How can a small protein get a grip on a surface where oily, flexible side chains lie among polar and charged ones? This site on ubiquitin-conjugating enzyme E2 C combines a methionine-rich helical stretch with nearby strands and loops. A binder has to shield the nonpolar parts from water without crowding them or stranding a polar group.

The target sequence is: MNTTEGLNVTKRLQNELMQLMMAGIPGVSAFPESDNLLSWVGTIEGAPGTVYHGLSYKLSLKFPVNYPYTAPTIKFTTPCFHPNVDTEGNICLDILKDKWSAVYNVQTILLSLQSLLGEPNNDSPLNTYAAQMWNKPEEFKKQVIKIHNTGQF

The starting design, an 89-residue minibinder, is: MSKEERERAASRRALRQLQRRFEEIRREPEFTEETKETILRLFIMIGKKLEERRHDPDFRRAARRFARRLVPLYEEVQEELEEEEEEEQ

Computed backbone of the complex, before any changes:
């Protein structure tokens, strides 16, 4: 990362790492995988009162060289049964696409994903089977736990 | 030794290790790009430890306090390196 754009994104992400560590927000975390600051691992825990409570989900975060002007690519690497997450871990969330703003950061993304777990957007699901099952909480929770533990959709 | 006692002992060792690395960096006679990379690796290590011990609120508070002390050191190192770059041009 020796371009001016690469130096700016690296400096921004160093600052975000430091801010995230200082804030110490329960239930979410993220850090770079290595000295390459454009690739991070994140973790979100299911919030109390949701079917995901007690489960932990890993994420991959890939940042473009023009971050924060373009959203990062975020995927679940832990299998997640959810209407807005497909079987490859791709996420449908508006702030990662057409509602992205350069004022958002890793902390905002993690909190938004945690909120999405408990409040899916059923208007345009990526997993229609999960969307159809959302209103059957006992069946839905069994699938959530099964897929989290086995990875088999 | 119980599982809880082992976990607390590991937490105390991790915090002492972080403190030692911090003091070593502060005592360096000259900051280099390697110094900056070392501090970054400490932030990454803190992040990994926080995820591993997310159930331990005492560790989380201590690690957060440590990160708040580490940030000004990183900024000082980065500023000195940037000043050296300007002088070399």
């Amino acid at each position: 990362m020796n371009t001016t754009e690469g130096l700016n994104v690296t400096k921004r992400l160093q600052n975000e790492l430091m801010q995230l560590m200082m804030a110490g927000i329960p239930g979410v975390s993220a850090f770079p995988e290595s000295d390459n600051l454009l690739s991070w691992v994140g973790t979100i825990e299911g919030a109390p009162g949701t079917v995901y409570h007690g489960l932990s989900y890993k994420l991959s975060l890939k940042f473009p060289v023009n971050y924060p002007y373009t959203a990062p690519t975020i995927k679940f690497t832990t299998p997640c049964f959810h209407p807005n997450v497909d079987t490859e871990g791709n996420i449908c969330l508006d702030i990662l696409k057409d509602k992205w703003s350069a004022v958002y950061n890793v902390q905002t993304i993690l909190l938004s994903l945690q909120s999405l777990l408990g409040e899916p957007n059923n208007d345009s699901p990526l997993n229609t089977y999960a969307a159809q099952m959302w209103n059957k909480p006992e069946e839905f929770k069994k699938q959530v736990i099964k897929i989290h533990n086995t990875g088999q959709f | 030794m119980s599982k809880e006692e082992r976990e607390r002992a590991a937490s105390r060792r991790a915090l002492r290790q972080l403190q030692r690395r911090f003091e070593e960096i502060r005592r360096e006679p000259e900051f280099t790009e390697e110094t900056k990379e070392t501090i970054l690796r400490l932030f990454i290590m803190i992040g990994k430890k926080l995820e591993e011990r997310r159930h331990d609120p005492d560790f989380r508070r201590a690690a957060r306090r440590f990160a708040r002390r580490l940030v000004p050191l990183y900024e000082e190192v980065q500023e000195e390196l940037e000043e050296e770059e300007e002088e070399e041009q």

All structures and outcomes here are computed, and none has been tested at the bench.

The binder faces the target with its second and third helices. Each trial makes one edit to the parent sequence, meaning the best design so far, and is judged against it. Edited positions always belong to the binder.

The first trial, Phe43Tyr, is predicted to be very harmful. In the parent sequence, Phe43 of the second helix rests against the target's Leu17 and Met18, but the variant has no reliable binding pose. Tyrosine adds a hydroxyl to the ring's tip, and this nonpolar patch may offer it neither room nor a hydrogen-bonding partner.

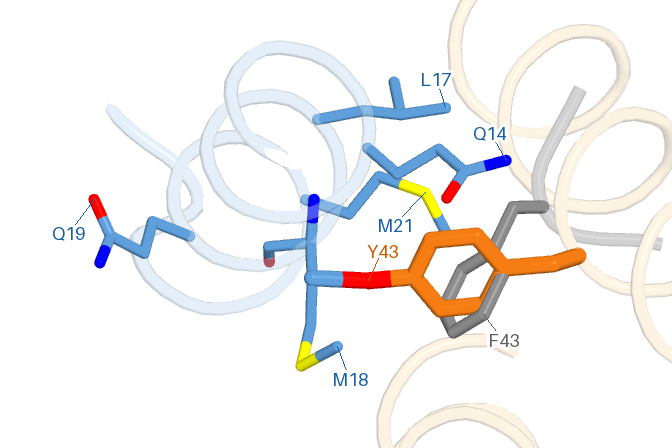
Phe43Tyr near the target's Leu17, Met18 and Met21, with the old side chain in gray, the new one in orange and target residues in blue. In every panel, a dashed line is a polar contact in that particular model; the text goes by what most predictions agree on, which may be fewer bonds.

Tyr74Phe, in the third helix, is also predicted to be very harmful. Tyr74 lies against the target's Gln14 and Met18 and forms a hydrogen bond with Gln14. Phenylalanine keeps the ring but lacks the hydroxyl, and the complex can no longer be modelled with confidence. This parent sequence appears to depend on that hydrogen bond.

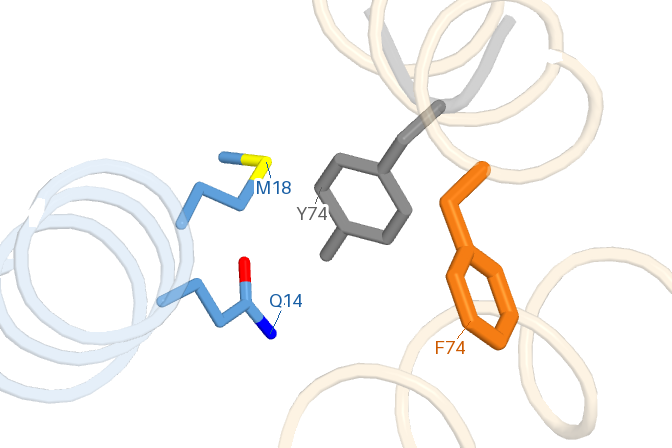
Tyr74Phe overlaid on the parent pose, beside the target's Gln14 and Met18.

Severe harm is predicted for Arg60Met. From the third helix, Arg60 donates a hydrogen bond to the backbone of Gly24 in a target loop. Methionine is also long and flexible but cannot donate such a bond, which may be why no convincing pose emerges.

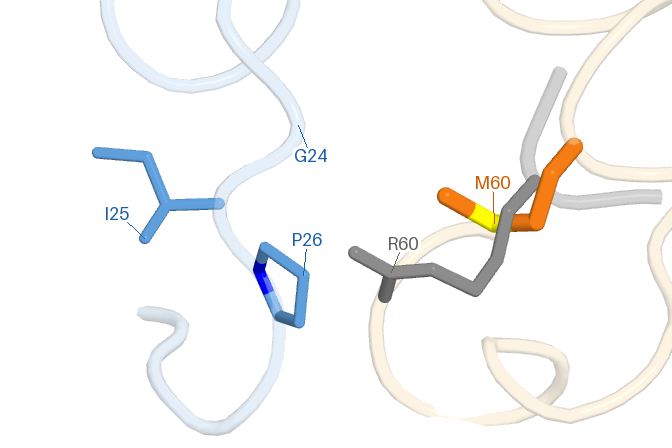
Arg60Met overlaid on the parent pose, near the target's Gly24, Ile25 and Pro26.

The next trial, Phe43Leu, is predicted to be helpful. Where the ring touched the target's Leu17 and Met18, leucine touches Met18 and Met21. The binder's Lys48 also gains a hydrogen bond to the backbone of target Glu33. Meanwhile, binder Leu40 leaves target Leu37, and salt bridges are lost between binder Glu51 and target Lys58 and between binder Arg54 and target Glu45.

Taken with the tyrosine result, this suggests that position 43 suits a smaller nonpolar side chain. It also shows that a design can improve while losing salt bridges, whose value at a surface is often limited by competition from water. Leu43 is carried forward in the parent sequence.

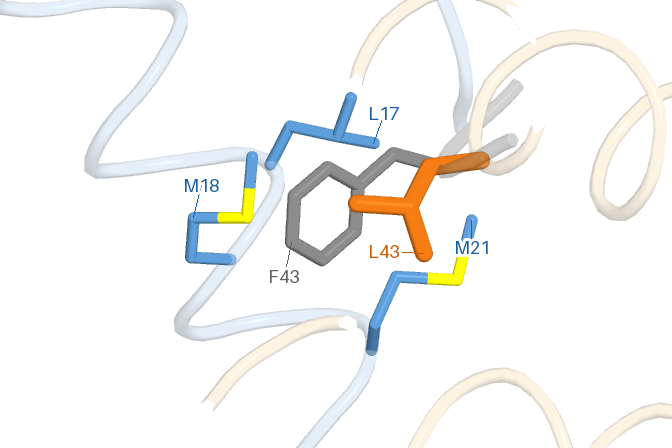
Phe43Leu among the target's Leu17, Met18 and Met21.

Tried again with Leu43 in place, Tyr74Phe is predicted to be harmless. The hydrogen bond to the target's Gln14 disappears, but the phenylalanine ring sits against both Gln14 and Met18. Since the two Tyr74Phe trials differ only at position 43, the hydroxyl's importance evidently depends on the rest of the interface, and a verdict on an edit may not survive a change of parent sequence. With nothing gained, Tyr74 stays.

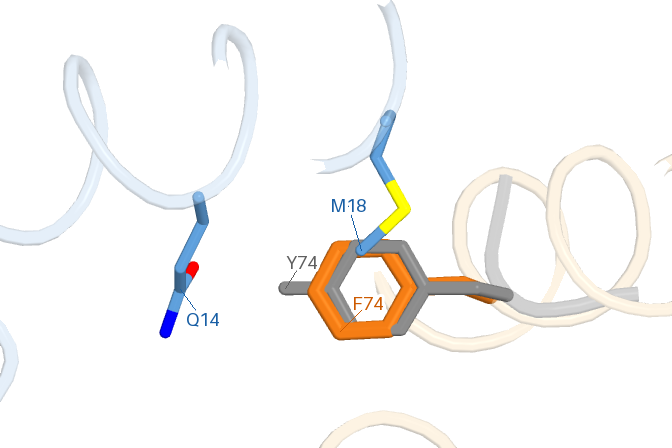
Tyr74Phe beside the target's Gln14 and Met18.

Ile44Val, in the second helix, is predicted to be strongly harmful. Both side chains touch the target's Pro32, so the contacts alone do not explain the drop. Valine is shorter by one carbon and may fill the space next to the proline less completely.

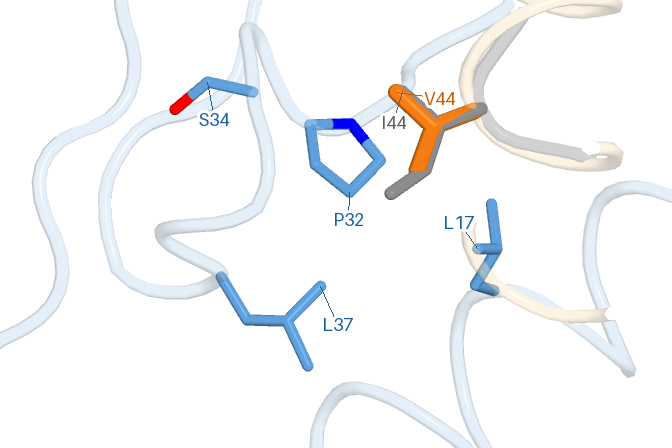
Ile44Val with the target's Leu17, Pro32, Ser34 and Leu37.

Arg64His, in the third helix, is predicted to be harmless. In this parent sequence Arg64 leans on the target's Gly24, whereas the shorter histidine only grazes Met21 and Gly24. The arginine's reach and charge seem to add little at this stage, but histidine offers no advantage and is not adopted.

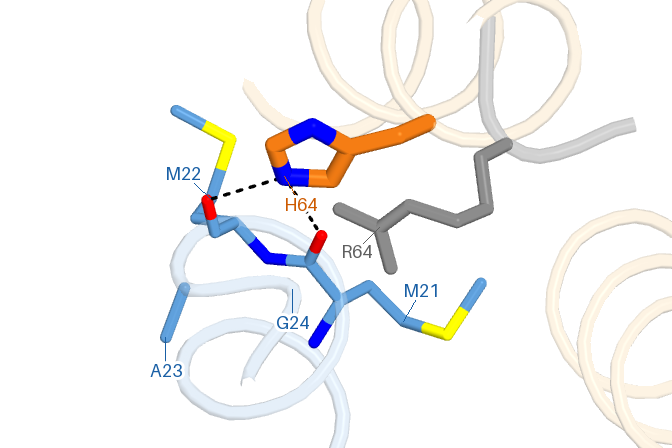
Arg64His alongside the target's Met21, Met22, Ala23 and Gly24.

Leu40Phe is predicted to be harmful. Leu40, in the second helix, currently touches the target's Gln14, and phenylalanine extends that contact to Leu17 and Leu37. Touching more of the target is therefore no guarantee of a better design. The rigid ring may fit awkwardly, although the contacts do not reveal the cause. Leucine is retained.

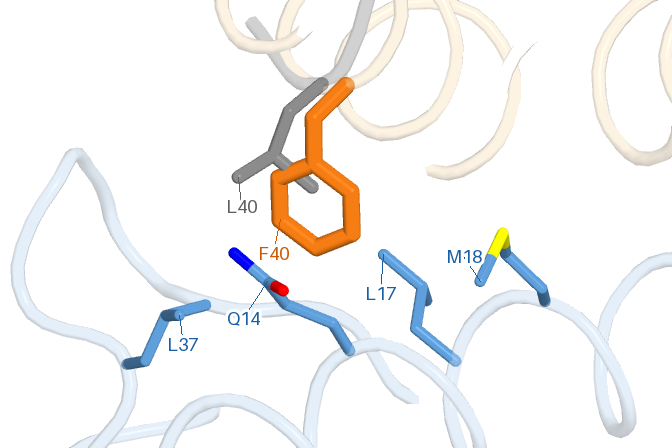
Leu40Phe near the target's Gln14, Leu17, Met18 and Leu37.

For Arg68Gln, in the third helix, the prediction is a harmless change. Glutamine lies against the target's Met22 as arginine does. The contact probably comes from the carbon stem that both possess, leaving the charged tip dispensable. The parent sequence keeps Arg68.

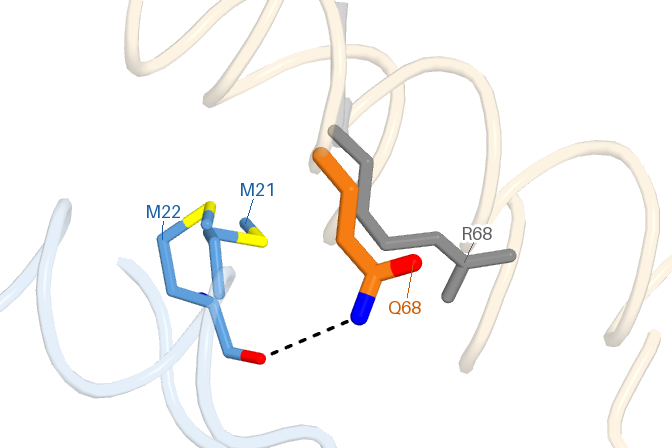
Arg68Gln next to the target's Met21 and Met22.

Ala67Val is predicted to be very helpful. Alanine at this third-helix position reaches only the target's Met21, while valine spans Met21 and Met22. Around it, binder Arg54 regains its salt bridge with target Glu45, binder Arg64 forms a hydrogen bond to the backbone of target Met21, and binder Glu51 loses contact with target Phe31.

A plausible reading is that valine's two extra methyl groups fill a gap between the methionines, whose flexible side chains can mould around them, and that the better seating lets polar groups meet elsewhere. Val67 joins Leu43 in the parent sequence.

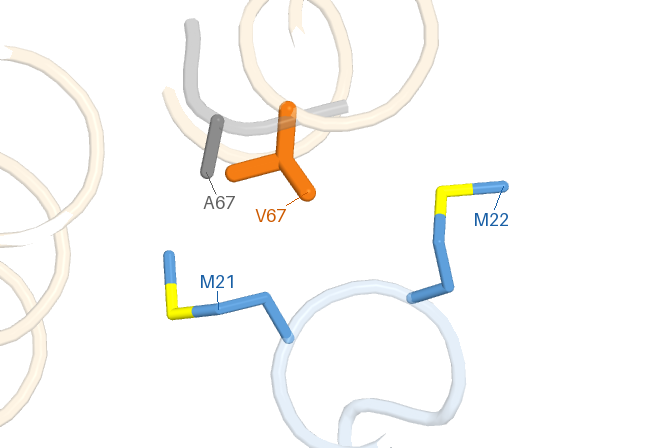
Ala67Val beside the target's Met21 and Met22.

Glu51His is predicted to be highly harmful. Glu51, in the second helix, now rests on Thr43 in a target strand, and with histidine the binder finds no dependable pose. The glutamate has no salt bridge in this parent sequence, so a broken ion pair is not the explanation. The ring's shape or the loss of negative charge could be responsible.

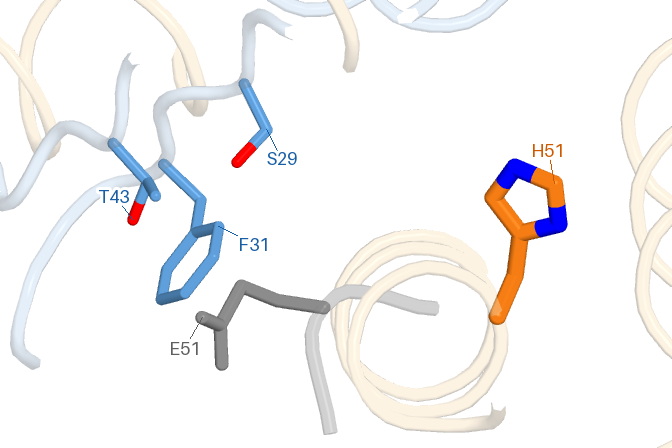
Glu51His overlaid on the parent pose, near the target's Ser29, Phe31 and Thr43.

Farther along the third helix, Glu82Tyr is predicted to be very harmful too. Glu82 forms a salt bridge with the target's Lys11. Tyrosine makes no lasting contact with the target, and the binder shifts its pose. Unlike the salt bridges given up earlier, this one may be needed to hold the helix in register.

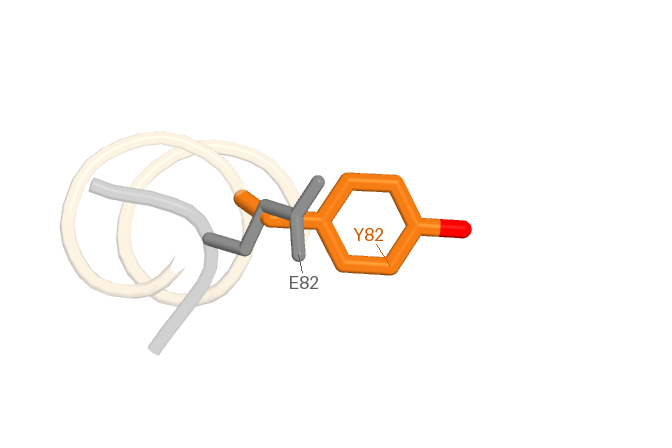
Glu82Tyr, with the parent binder overlaid on the variant's pose.

Val71Ile is predicted to be harmful. Either side chain at this third-helix position contacts the target's Met18 and Met22, and the variant even adds a contact between binder Leu40 and target Gln14. Nothing here accounts for the decline directly. Valine may already fill the space, so that added bulk, useful at position 67, becomes a burden one turn away.

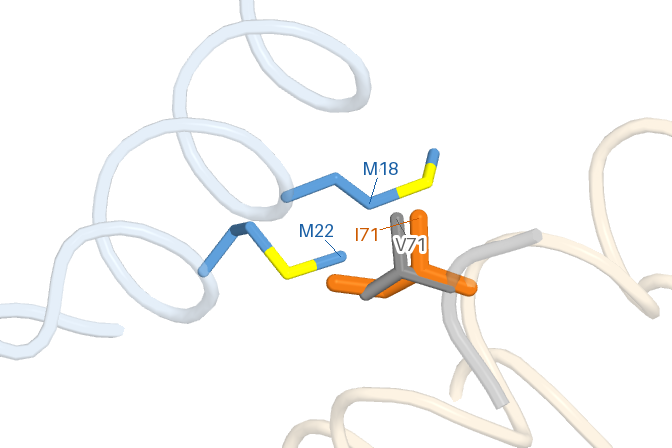
Val71Ile against the target's Met18 and Met22.

The trial of Tyr74Asp is predicted to be severely harmful. Tyr74 still hydrogen-bonds to the target's Gln14 and covers both Gln14 and Met18, whereas the variant cannot be placed with confidence. Aspartate can accept hydrogen bonds, but it is short, lacks the ring's broad face and would bring a charge close to a methionine.

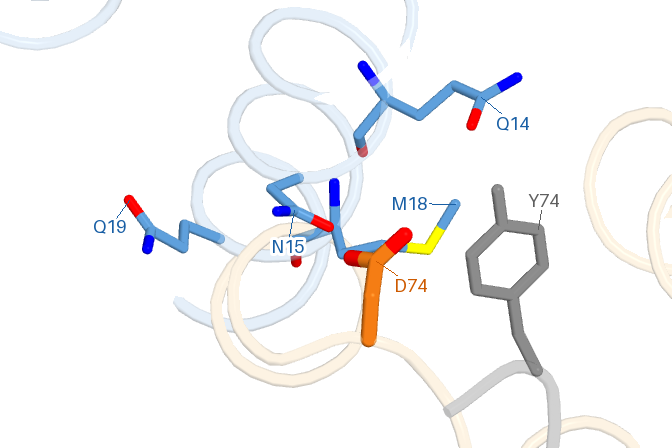
Tyr74Asp overlaid on the parent pose, with the target's Gln14, Asn15, Met18 and Gln19.

Gly47Met is predicted to be very harmful. Gly47, in the second helix, only brushes the target's Met21 and Phe31, which can look like a cavity waiting to be filled. Yet methionine leaves the complex without a credible pose. Having no side chain may be what allows this helix to approach so closely.

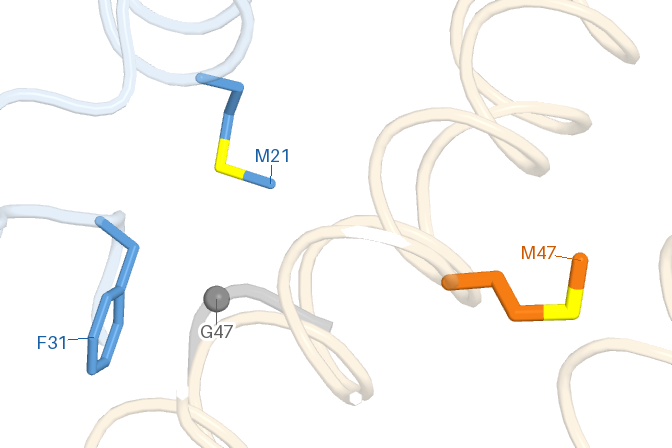
Gly47Met overlaid on the parent pose, near the target's Met21 and Phe31.

Tyr74Met is likewise predicted to be strongly harmful. It replaces the residue that covers the target's Gln14 and Met18 and hydrogen-bonds to Gln14, and no trustworthy pose results. Nonpolar character alone is apparently not enough. Of the replacements tried here, only phenylalanine is ever tolerated, which points to the flat aromatic ring as the key feature, with the hydroxyl mattering in some settings.

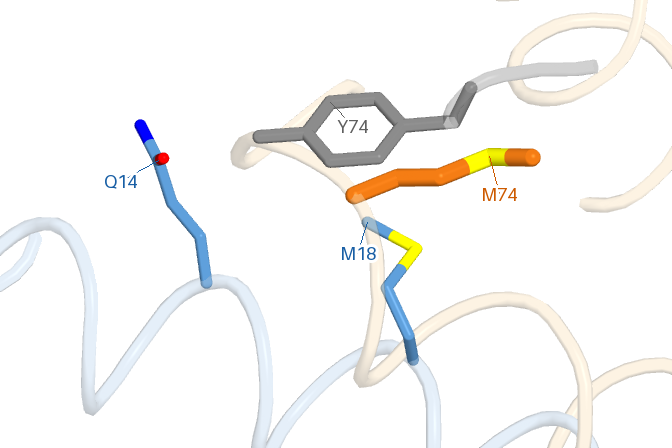
Tyr74Met overlaid on the parent pose, beside the target's Gln14 and Met18.

The best design overall carries Phe43Leu and Ala67Val. It is predicted to be far better than the start, and its interface is modelled with confidence.

Its sequence is: MSKEERERAASRRALRQLQRRFEEIRREPEFTEETKETILRLLIMIGKKLEERRHDPDFRRAARRFVRRLVPLYEEVQEELEEEEEEEQ

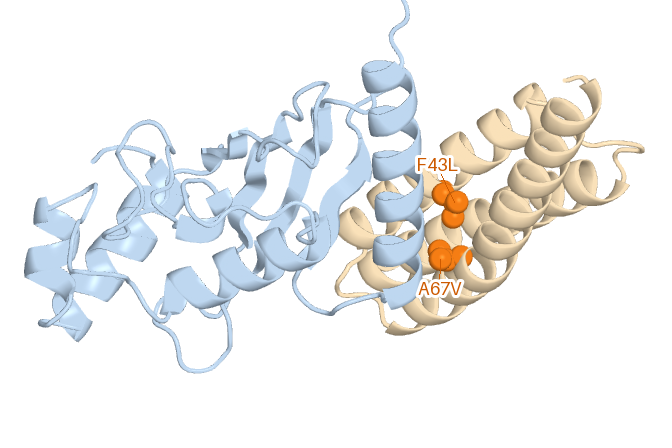
The final complex, with the target in pale blue, the binder in pale orange and the changed side chains, Leu43 and Val67, as orange spheres.

Against this target, the predictions favor covering its Met18, Met21 and Met22 with modest, well-fitted aliphatic side chains: leucine at binder position 43 and valine at 67 and 71. Beside these, they favor Leu40 against target Leu37, Ile44 against target Pro32, glycine at 47, and an aromatic ring at 74 over target Gln14 and Met18, with tyrosine the safer choice.

Around that core, they favor keeping binder Arg60 for the backbone of target Gly24, binder Glu82 for target Lys11, and binder Glu51 next to target Thr43. Binder positions 64 and 68 look more forgiving, though both were varied only before Val67 arrived. The changes to avoid are added bulk at 40, 43, 47 or 71, a shorter side chain at 44, loss of the ring at 74, and removal of the polar anchors at 60 and 82.